# Editing a minibinder against a YbaB/EbfC family protein

The target is a YbaB/EbfC family DNA-binding protein from Pseudonocardiaceae: MAHYRDQRASALDYQRRLGEVAATATSPRRVVSVTVGGQGQVTDVSFPTGAYKRMAPAELASAILSTIAEARDKALDEAADLLAPMLPPGLDARQVMRGQADIGAVLPPEPPVVGLTEEEL

The starting design is a 71-residue minibinder: DNIAWIYAVLYVAIINLARAAPSDSDRRKTLEALKKRLQKILADDKMSDEELKKEFKKIYRRLQELKAELQ

Predicted starting complex, target first:
Amino acid sequence: MAHYRDQRASALDYQRRLGEVAATATSPRRVVSVTVGGQGQVTDVSFPTGAYKRMAPAELASAILSTIAEARDKALDEAADLLAPMLPPGLDARQVMRGQADIGAVLPPEPPVVGLTEEEL
Amino acid sequence: DNIAWIYAVLYVAIINLARAAPSDSDRRKTLEALKKRLQKILADDKMSDEELKKEFKKIYRRLQELKAELQ
């Protein structure tokens, strides 16, 4: 039926667009640059300058971690913008993308009579 | 509005749990396999919407089990 074909197409389009999300953040003084994908995964870490060579290991680690967090926030916000039009009322896309939403509370309940009970079997 | 958002929410839930699991762990491998299963279910154009919902519920139950194990 056309309605369900549209829903499948929307889900596939979401998956495709999510796979194209990439956000980059760069630390102060351009010490480190990090790219994160729409699934929250780090895909690249680079050191655009030589500044890392003059940093204590703890200082460098802190810069890397904070830059990852910035890049992840940007990527998840972009992914949330893709998700938001699809969600029912009561779900916050930014919370869903960060694993902070109660998904169990919004999944469809048991059906009124027929289909859902059979689906559980 | 039923299957599309359910798919998206399940897909993201799997990704979030996989990211929380240690690299190279059996649990991460299981979650990656579950993600691929979800993708295959949606791509199967011979599967009815009712069959899709049934498979989505199985994936959700498996996610709840895996989430409990990570706690």

The binder lays its first helix between two parts of the target. One is a helix carrying Gln7, Arg8, Ala11, Tyr14 and Gln15. The other is a largely hydrophobic stretch from Met86 to Pro108. The binder's second and third helices add contacts along the flanks.

Every structure here is predicted, and every verdict on binding is computed from those structures rather than measured. Each variant edits the best binder so far, called the incumbent.

## 1. Val9Trp, Leu42Tyr and Tyr60Leu

Binder Val9 touches target Ile103, while Leu42 rests on target Arg8, Ala11 and Leu12. Tyr60 meets target Ile103 and Leu107 and hydrogen-bonds to the Gly104 backbone.

With these edits, the binder ends up binding worse in the prediction. No reliable pose emerges, so contacts cannot explain the result.

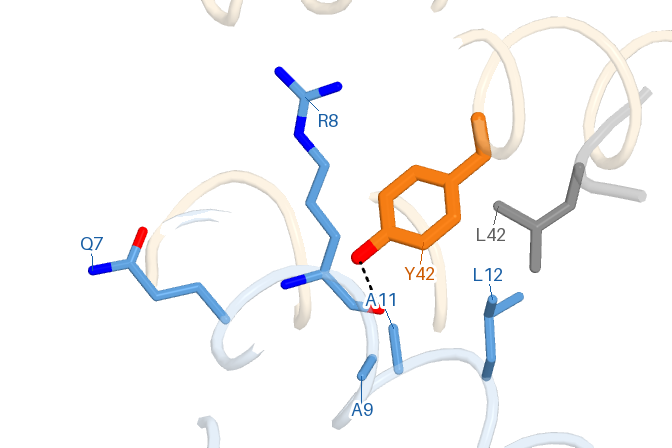
Leu42Tyr, with the old side chain gray, the new one orange, and target residues including Arg8, Ala11 and Leu12 blue. Throughout, dashed lines are the polar contacts of just the one model drawn; the text counts only contacts that most of the models share.

## 2. Asp44Glu and Asp45Asn

In a binder loop, Asp44 makes a backbone hydrogen bond to target Arg8, which Asp45 only grazes.

Relative to the incumbent, this pair leaves the predicted interaction about as strong. Both new residues merely brush the target, suggesting the lost bond matters little here. The starting design stays.

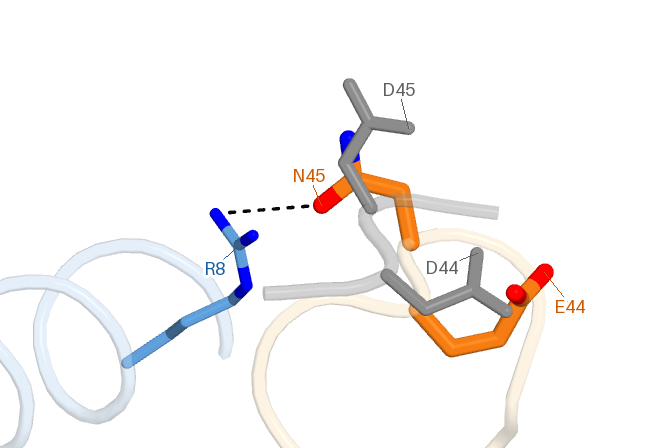
Asp44Glu and Asp45Asn beside target Arg8.

## 3. Asn2Arg, Ala8Ile and Ala43Asn

On the first helix, Asn2 skims target Gln7 and Ala8 touches target Tyr14. Ala43, on the second, has no consistent partner.

Computed for this trio: tighter binding, so all three carry forward. Ile8 reaches target Ala11, Tyr14, Gln15, Leu83 and Met86, Asn43 hydrogen-bonds to target Arg8, and Arg2 stays peripheral. Filling a largely hydrophobic pocket plausibly helps, though the new bond may share the credit.

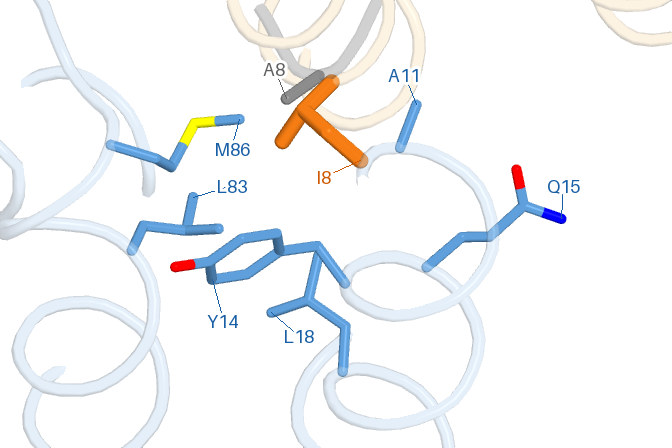
Ala8Ile among target Ala11, Tyr14, Gln15, Leu83 and Met86.

## 4. Tyr7His, Asn43Thr and Arg61Lys

Binder Tyr7 lies against target Ala11 and Gln15, hydrogen-bonding to the latter. Asn43 bonds to target Arg8, and Arg61 sits off the interface.

This variant probably binds far worse, the prediction says. His7 keeps the hydrogen bond but loses the packing against target Gln15, Thr43 releases target Arg8, and Lys61 remains unengaged. Either loss could be responsible.

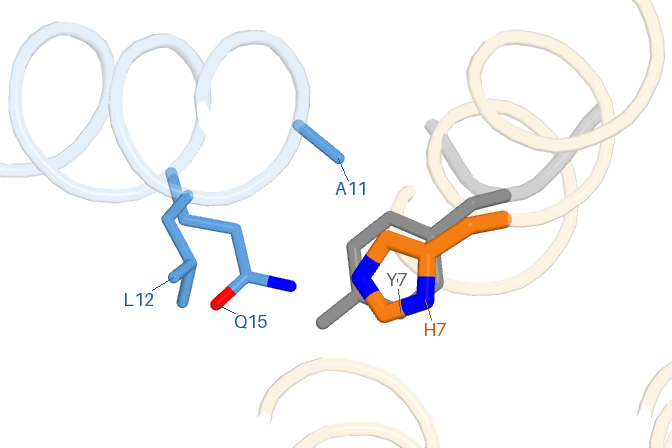
Tyr7His facing target Ala11, Leu12 and Gln15.

## 5. Ile3Leu and Tyr7Gln

Binder Ile3 holds target Gln7 through packing and a backbone hydrogen bond. One turn along, Tyr7 covers target Ala11 and Gln15.

As for this pair, predicted binding ends up far worse. The pose is too uncertain to read, though both replacements of Tyr7 are consistent with a need for its large ring.

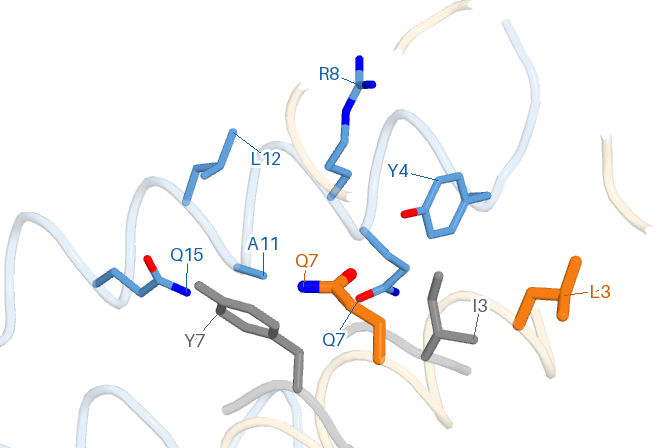
Tyr7Gln and Ile3Leu with target Gln7, Ala11 and Gln15.

## 6. Val9Leu and Arg19His

Binder Val9 contacts target Ile103. Arg19 lies against target Gly40 and Arg72, putting two positive charges close together.

Relative to the incumbent, these edits weaken the modelled interaction. Leu9 adds target Leu87, Leu91 and Val96, and His19 bonds to the target's Gln39 backbone, but binder Trp5 loses target Leu91. The longer leucine may compete with that tryptophan for space.

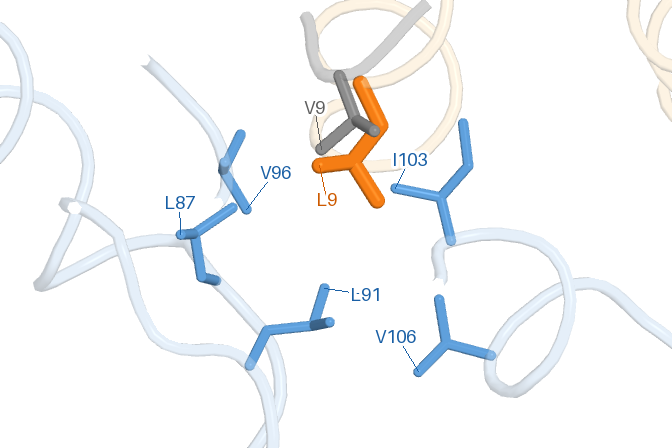
Val9Leu among target Leu87, Leu91, Val96 and Ile103.

## 7. Ile6Thr, Arg19Met and Tyr60Asn

Binder Ile6 and Tyr60 share target Leu107, with the tyrosine also engaging Ile103 and Gly104. Arg19 neighbours target Gly40 and Arg72.

Computed for these edits: weaker binding. Thr6 and Met19 make only glancing contact, and Asn60 retains just target Leu107, without the hydrogen bond. Small polar side chains probably cover this hydrophobic patch poorly.

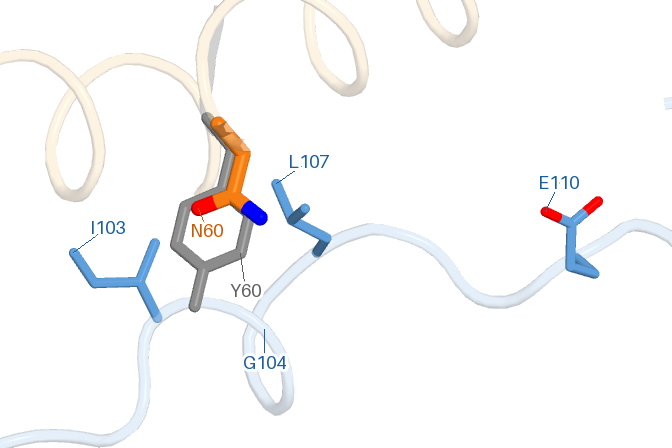
Tyr60Asn beside target Ile103, Gly104 and Leu107.

## 8. Asp45Gln and Leu52Phe

Leu52, on the binder's third helix, leans on target Tyr4, which the loop's Asp45 brushes.

This variant is expected to bind far worse. Phe52 meets target Arg8, Gln45 grazes it, and the binder shifts, taking its Tyr7 and Ile8 out of packing contact with target Gln15. The bulky ring may pry the binder from its seat.

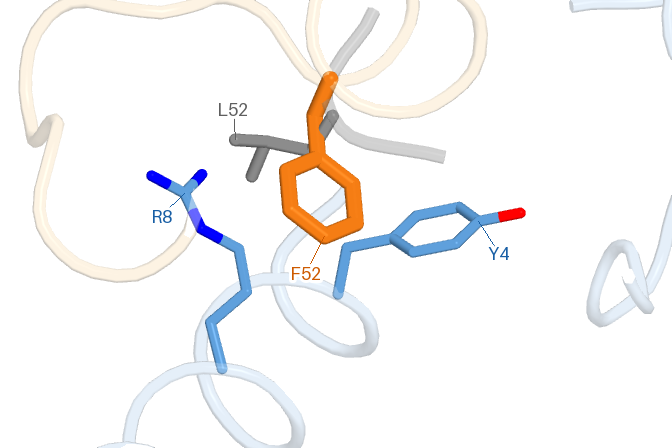
Leu52Phe near target Tyr4 and Arg8, with the old binder overlaid on the new pose.

## 9. Asn16Ser, Leu42Ile and Lys53Glu

Binder Asn16 hydrogen-bonds to the target's Met97 backbone, Leu42 covers target Arg8, Ala11 and Leu12, and Lys53 has no lasting contact.

Here the binder ends up with far worse predicted binding. Ser16 loses the bond and Ile42 loses target Leu12. In a shifted pose, Glu53 finds target Val113 and Val114, while binder Trp5 gives up much of its hydrophobic bed. Serine may be too short and isoleucine awkwardly branched.

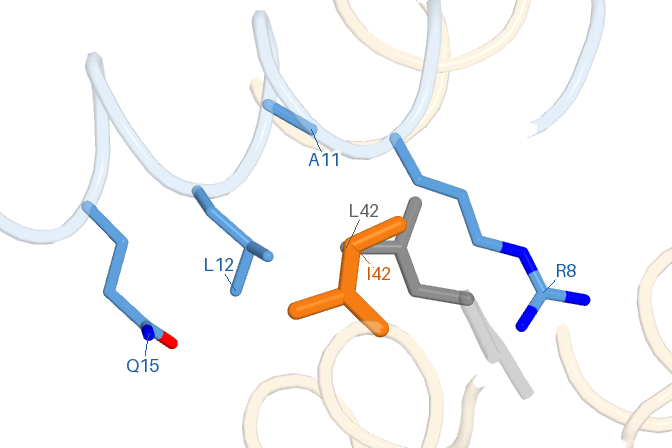
Leu42Ile with target Arg8, Ala11 and Leu12.

## 10. Arg19Val and Arg61Leu

Binder Arg19 touches target Gly40 and Arg72, whereas Arg61 has no regular partner.

Relative to the incumbent, the pair makes the predicted interaction weaker. Val19 settles on target Gly99, Leu61 stays unengaged, and the pose moves, separating binder Ile6 from target Leu107. Removing a likely charge repulsion apparently does not make up for the lost packing.

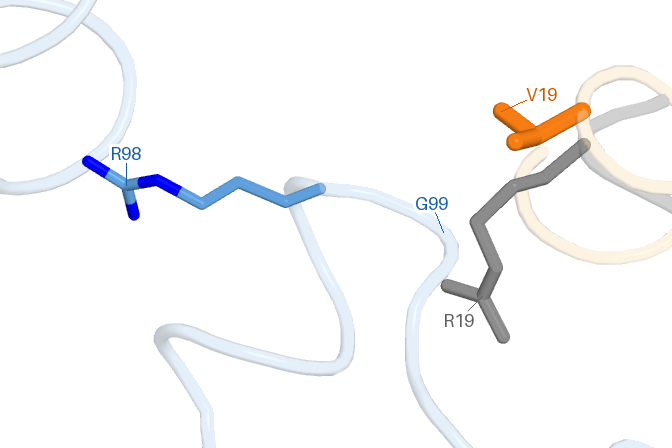
Arg19Val near target Arg98 and Gly99, with the old binder overlaid on the new pose.

## 11. Ile15Glu and Asp45Glu

Ile15, on the first helix, rests against target Gln39, and Asp45 skims target Tyr4.

Computed for the two glutamates: weaker binding. Glu15 keeps the same partner, and Glu45 only brushes target Arg5 and Arg8. The contacts explain little, though partly burying a charge at position 15 could be costly.

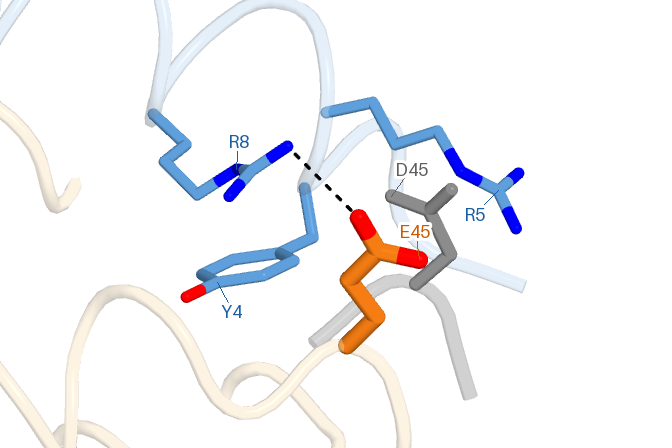
Asp45Glu near target Tyr4, Arg5 and Arg8.

## 12. Lys53Glu and Lys57Arg

On the third helix, Lys53 lacks a stable partner, while Lys57 hydrogen-bonds to the target's Pro109 backbone.

By prediction, this variant probably binds better, and it becomes the incumbent. Arg57 bonds to the target's Pro108 backbone and lies against Glu110, while binder Glu53 stays off the interface. Arginine's broad, positive tip likely suits this acidic spot, although the edits are not tested separately.

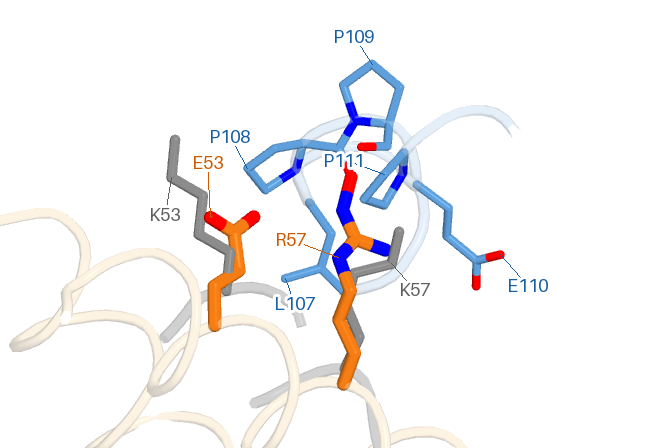
Lys57Arg and Lys53Glu with target Pro108, Pro109 and Glu110.

## 13. Ala4Val and Leu42Phe

Binder Ala4 touches target Ala11. Leu42 covers target Arg8, Ala11 and Leu12, with a backbone hydrogen bond to the arginine.

As for these edits, modelled binding ends up far worse. Val4 contacts target Gln7, while Phe42 loses both the bond and target Leu12. Isoleucine also loses that partner, hinting that leucine's shape matters at position 42.

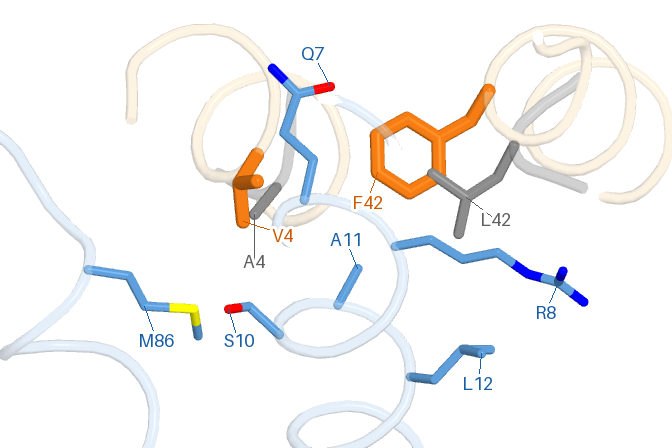
Leu42Phe and Ala4Val beside target Gln7, Arg8, Ala11 and Leu12.

## 14. Asn16His, Asp44Asn and Tyr60Phe

Binder Asn16 and Tyr60 hydrogen-bond to the target backbone at Met97 and Gly104, respectively. Asp44 bonds through its own backbone to target Arg8.

Relative to the incumbent, the trio makes the computed interaction much weaker. Asn44 keeps its bond, but the pose changes: His16 bonds to the target's Ala101 backbone, and Phe60 slides along target Leu107 to Pro112. The original hydrogen bonds may keep the binder aligned.

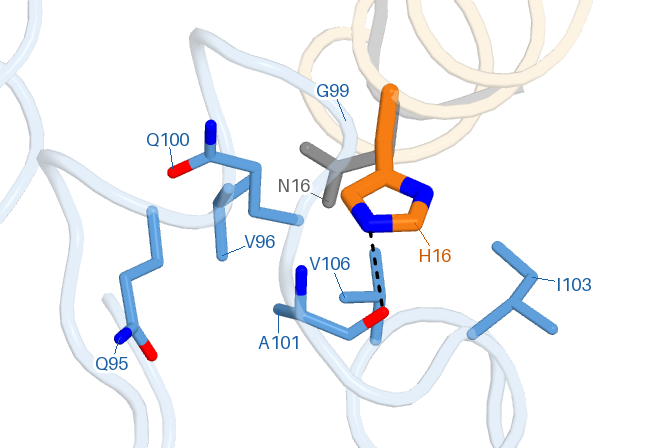
Asn16His among target Val96, Gly99, Ala101 and Ile103, with the old binder overlaid on the new pose.

## 15. Ile3Ala and Ile8Leu

Binder Ile3 leans on target Gln7, and Ile8 nestles among target Tyr14, Gln15, Leu83 and Met86.

Computed for this pair: far weaker binding. Ala3 keeps only its backbone bond, Leu8 trades target Gln15 for Ala11, and binder Trp5 loses target Met86. Lost bulk, altered branching or both may loosen the first helix's fit.

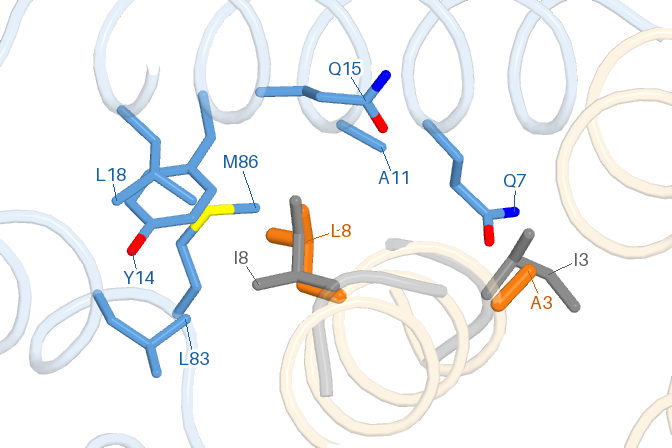
Ile8Leu and Ile3Ala with target Gln7, Tyr14, Gln15 and Met86.

## 16. Asp1Ser and Ala4Val

At the binder's tip, Asp1 grazes target Gln7, and Ala4 touches target Ala11.

This variant is predicted to bind better, and both edits are kept. Ser1 hydrogen-bonds to target Gln7, and Val4 spans target Gln7, Ser10, Ala11, Tyr14 and Met86, plausibly filling spare room. Since variant 13 also carries Ala4Val, its setback probably traces to Leu42Phe or to that combination.

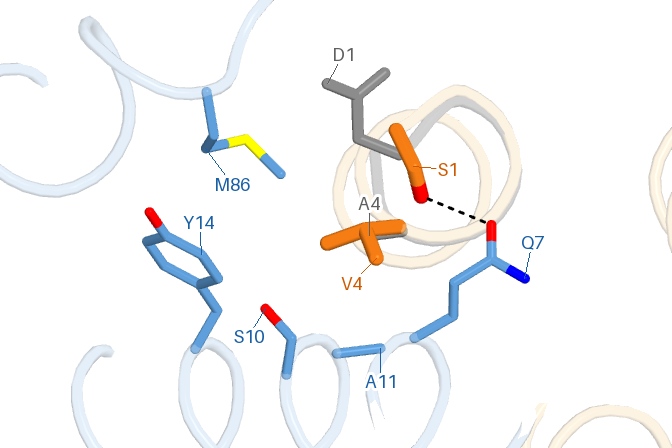
Ala4Val and Asp1Ser beside target Gln7, Ser10, Ala11, Tyr14 and Met86.

## 17. Val4Tyr, Leu52Glu and Arg57Phe

Binder Val4 fills its niche by target Tyr14, and Leu52 skims target Arg8. Arg57 bonds to the target's Pro108 backbone and forms a salt bridge with Glu110.

With these edits, predicted binding ends up far worse. Tyr4 loses target Ser10 and Tyr14, Glu52 finds no lasting partner, and Phe57 still packs but makes neither polar link. An oversized ring at position 4 and the missing charge pair are both plausible causes.

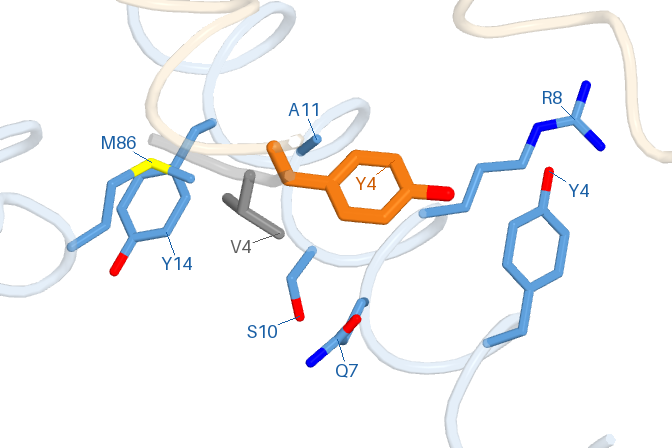
Val4Tyr with target Gln7, Ser10, Ala11, Tyr14 and Met86.

## What this target wants

The best design is variant 16, predicted to bind far better than the start, with a confidently modelled interface. It carries Asp1Ser, Asn2Arg, Ala4Val, Ala8Ile, Ala43Asn, Lys53Glu and Lys57Arg.

Its sequence: SRIVWIYIVLYVAIINLARAAPSDSDRRKTLEALKKRLQKILNDDKMSDEELEKEFRKIYRRLQELKAELQ

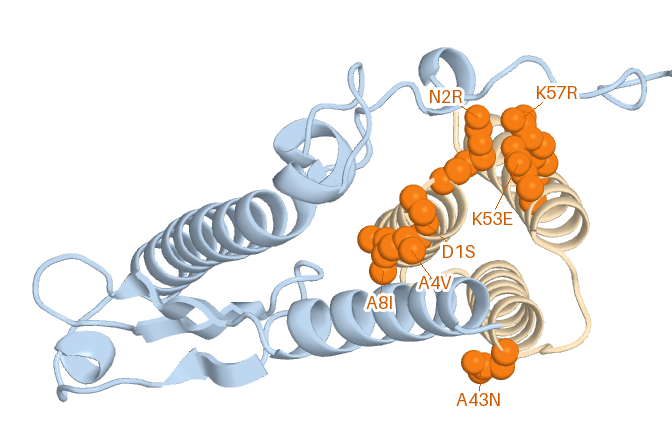
The final complex, with the target pale blue, the binder pale orange and the changed side chains as orange spheres.

The predictions favor a first helix with closely fitted hydrophobic side chains: branched Val4 and Ile8 against target Tyr14 and Met86, Trp5 on the patch around target Leu91, compact Val9 beside it, and Tyr7 across target Ala11 and Gln15. On the second helix, they favor keeping Leu42.

Around that core, they favor polar groups that reach their partners: Ser1 to target Gln7, Asn16, Arg19 and Tyr60 to the target backbone, and Arg57 to target Glu110.

They disfavor aromatic rings at binder positions 4, 9, 42 and 52, a negative charge at 15, and replacing the hydrogen-bonding residues at 7, 16 and 60. Because the edits come in groups, each single-position preference remains an inference.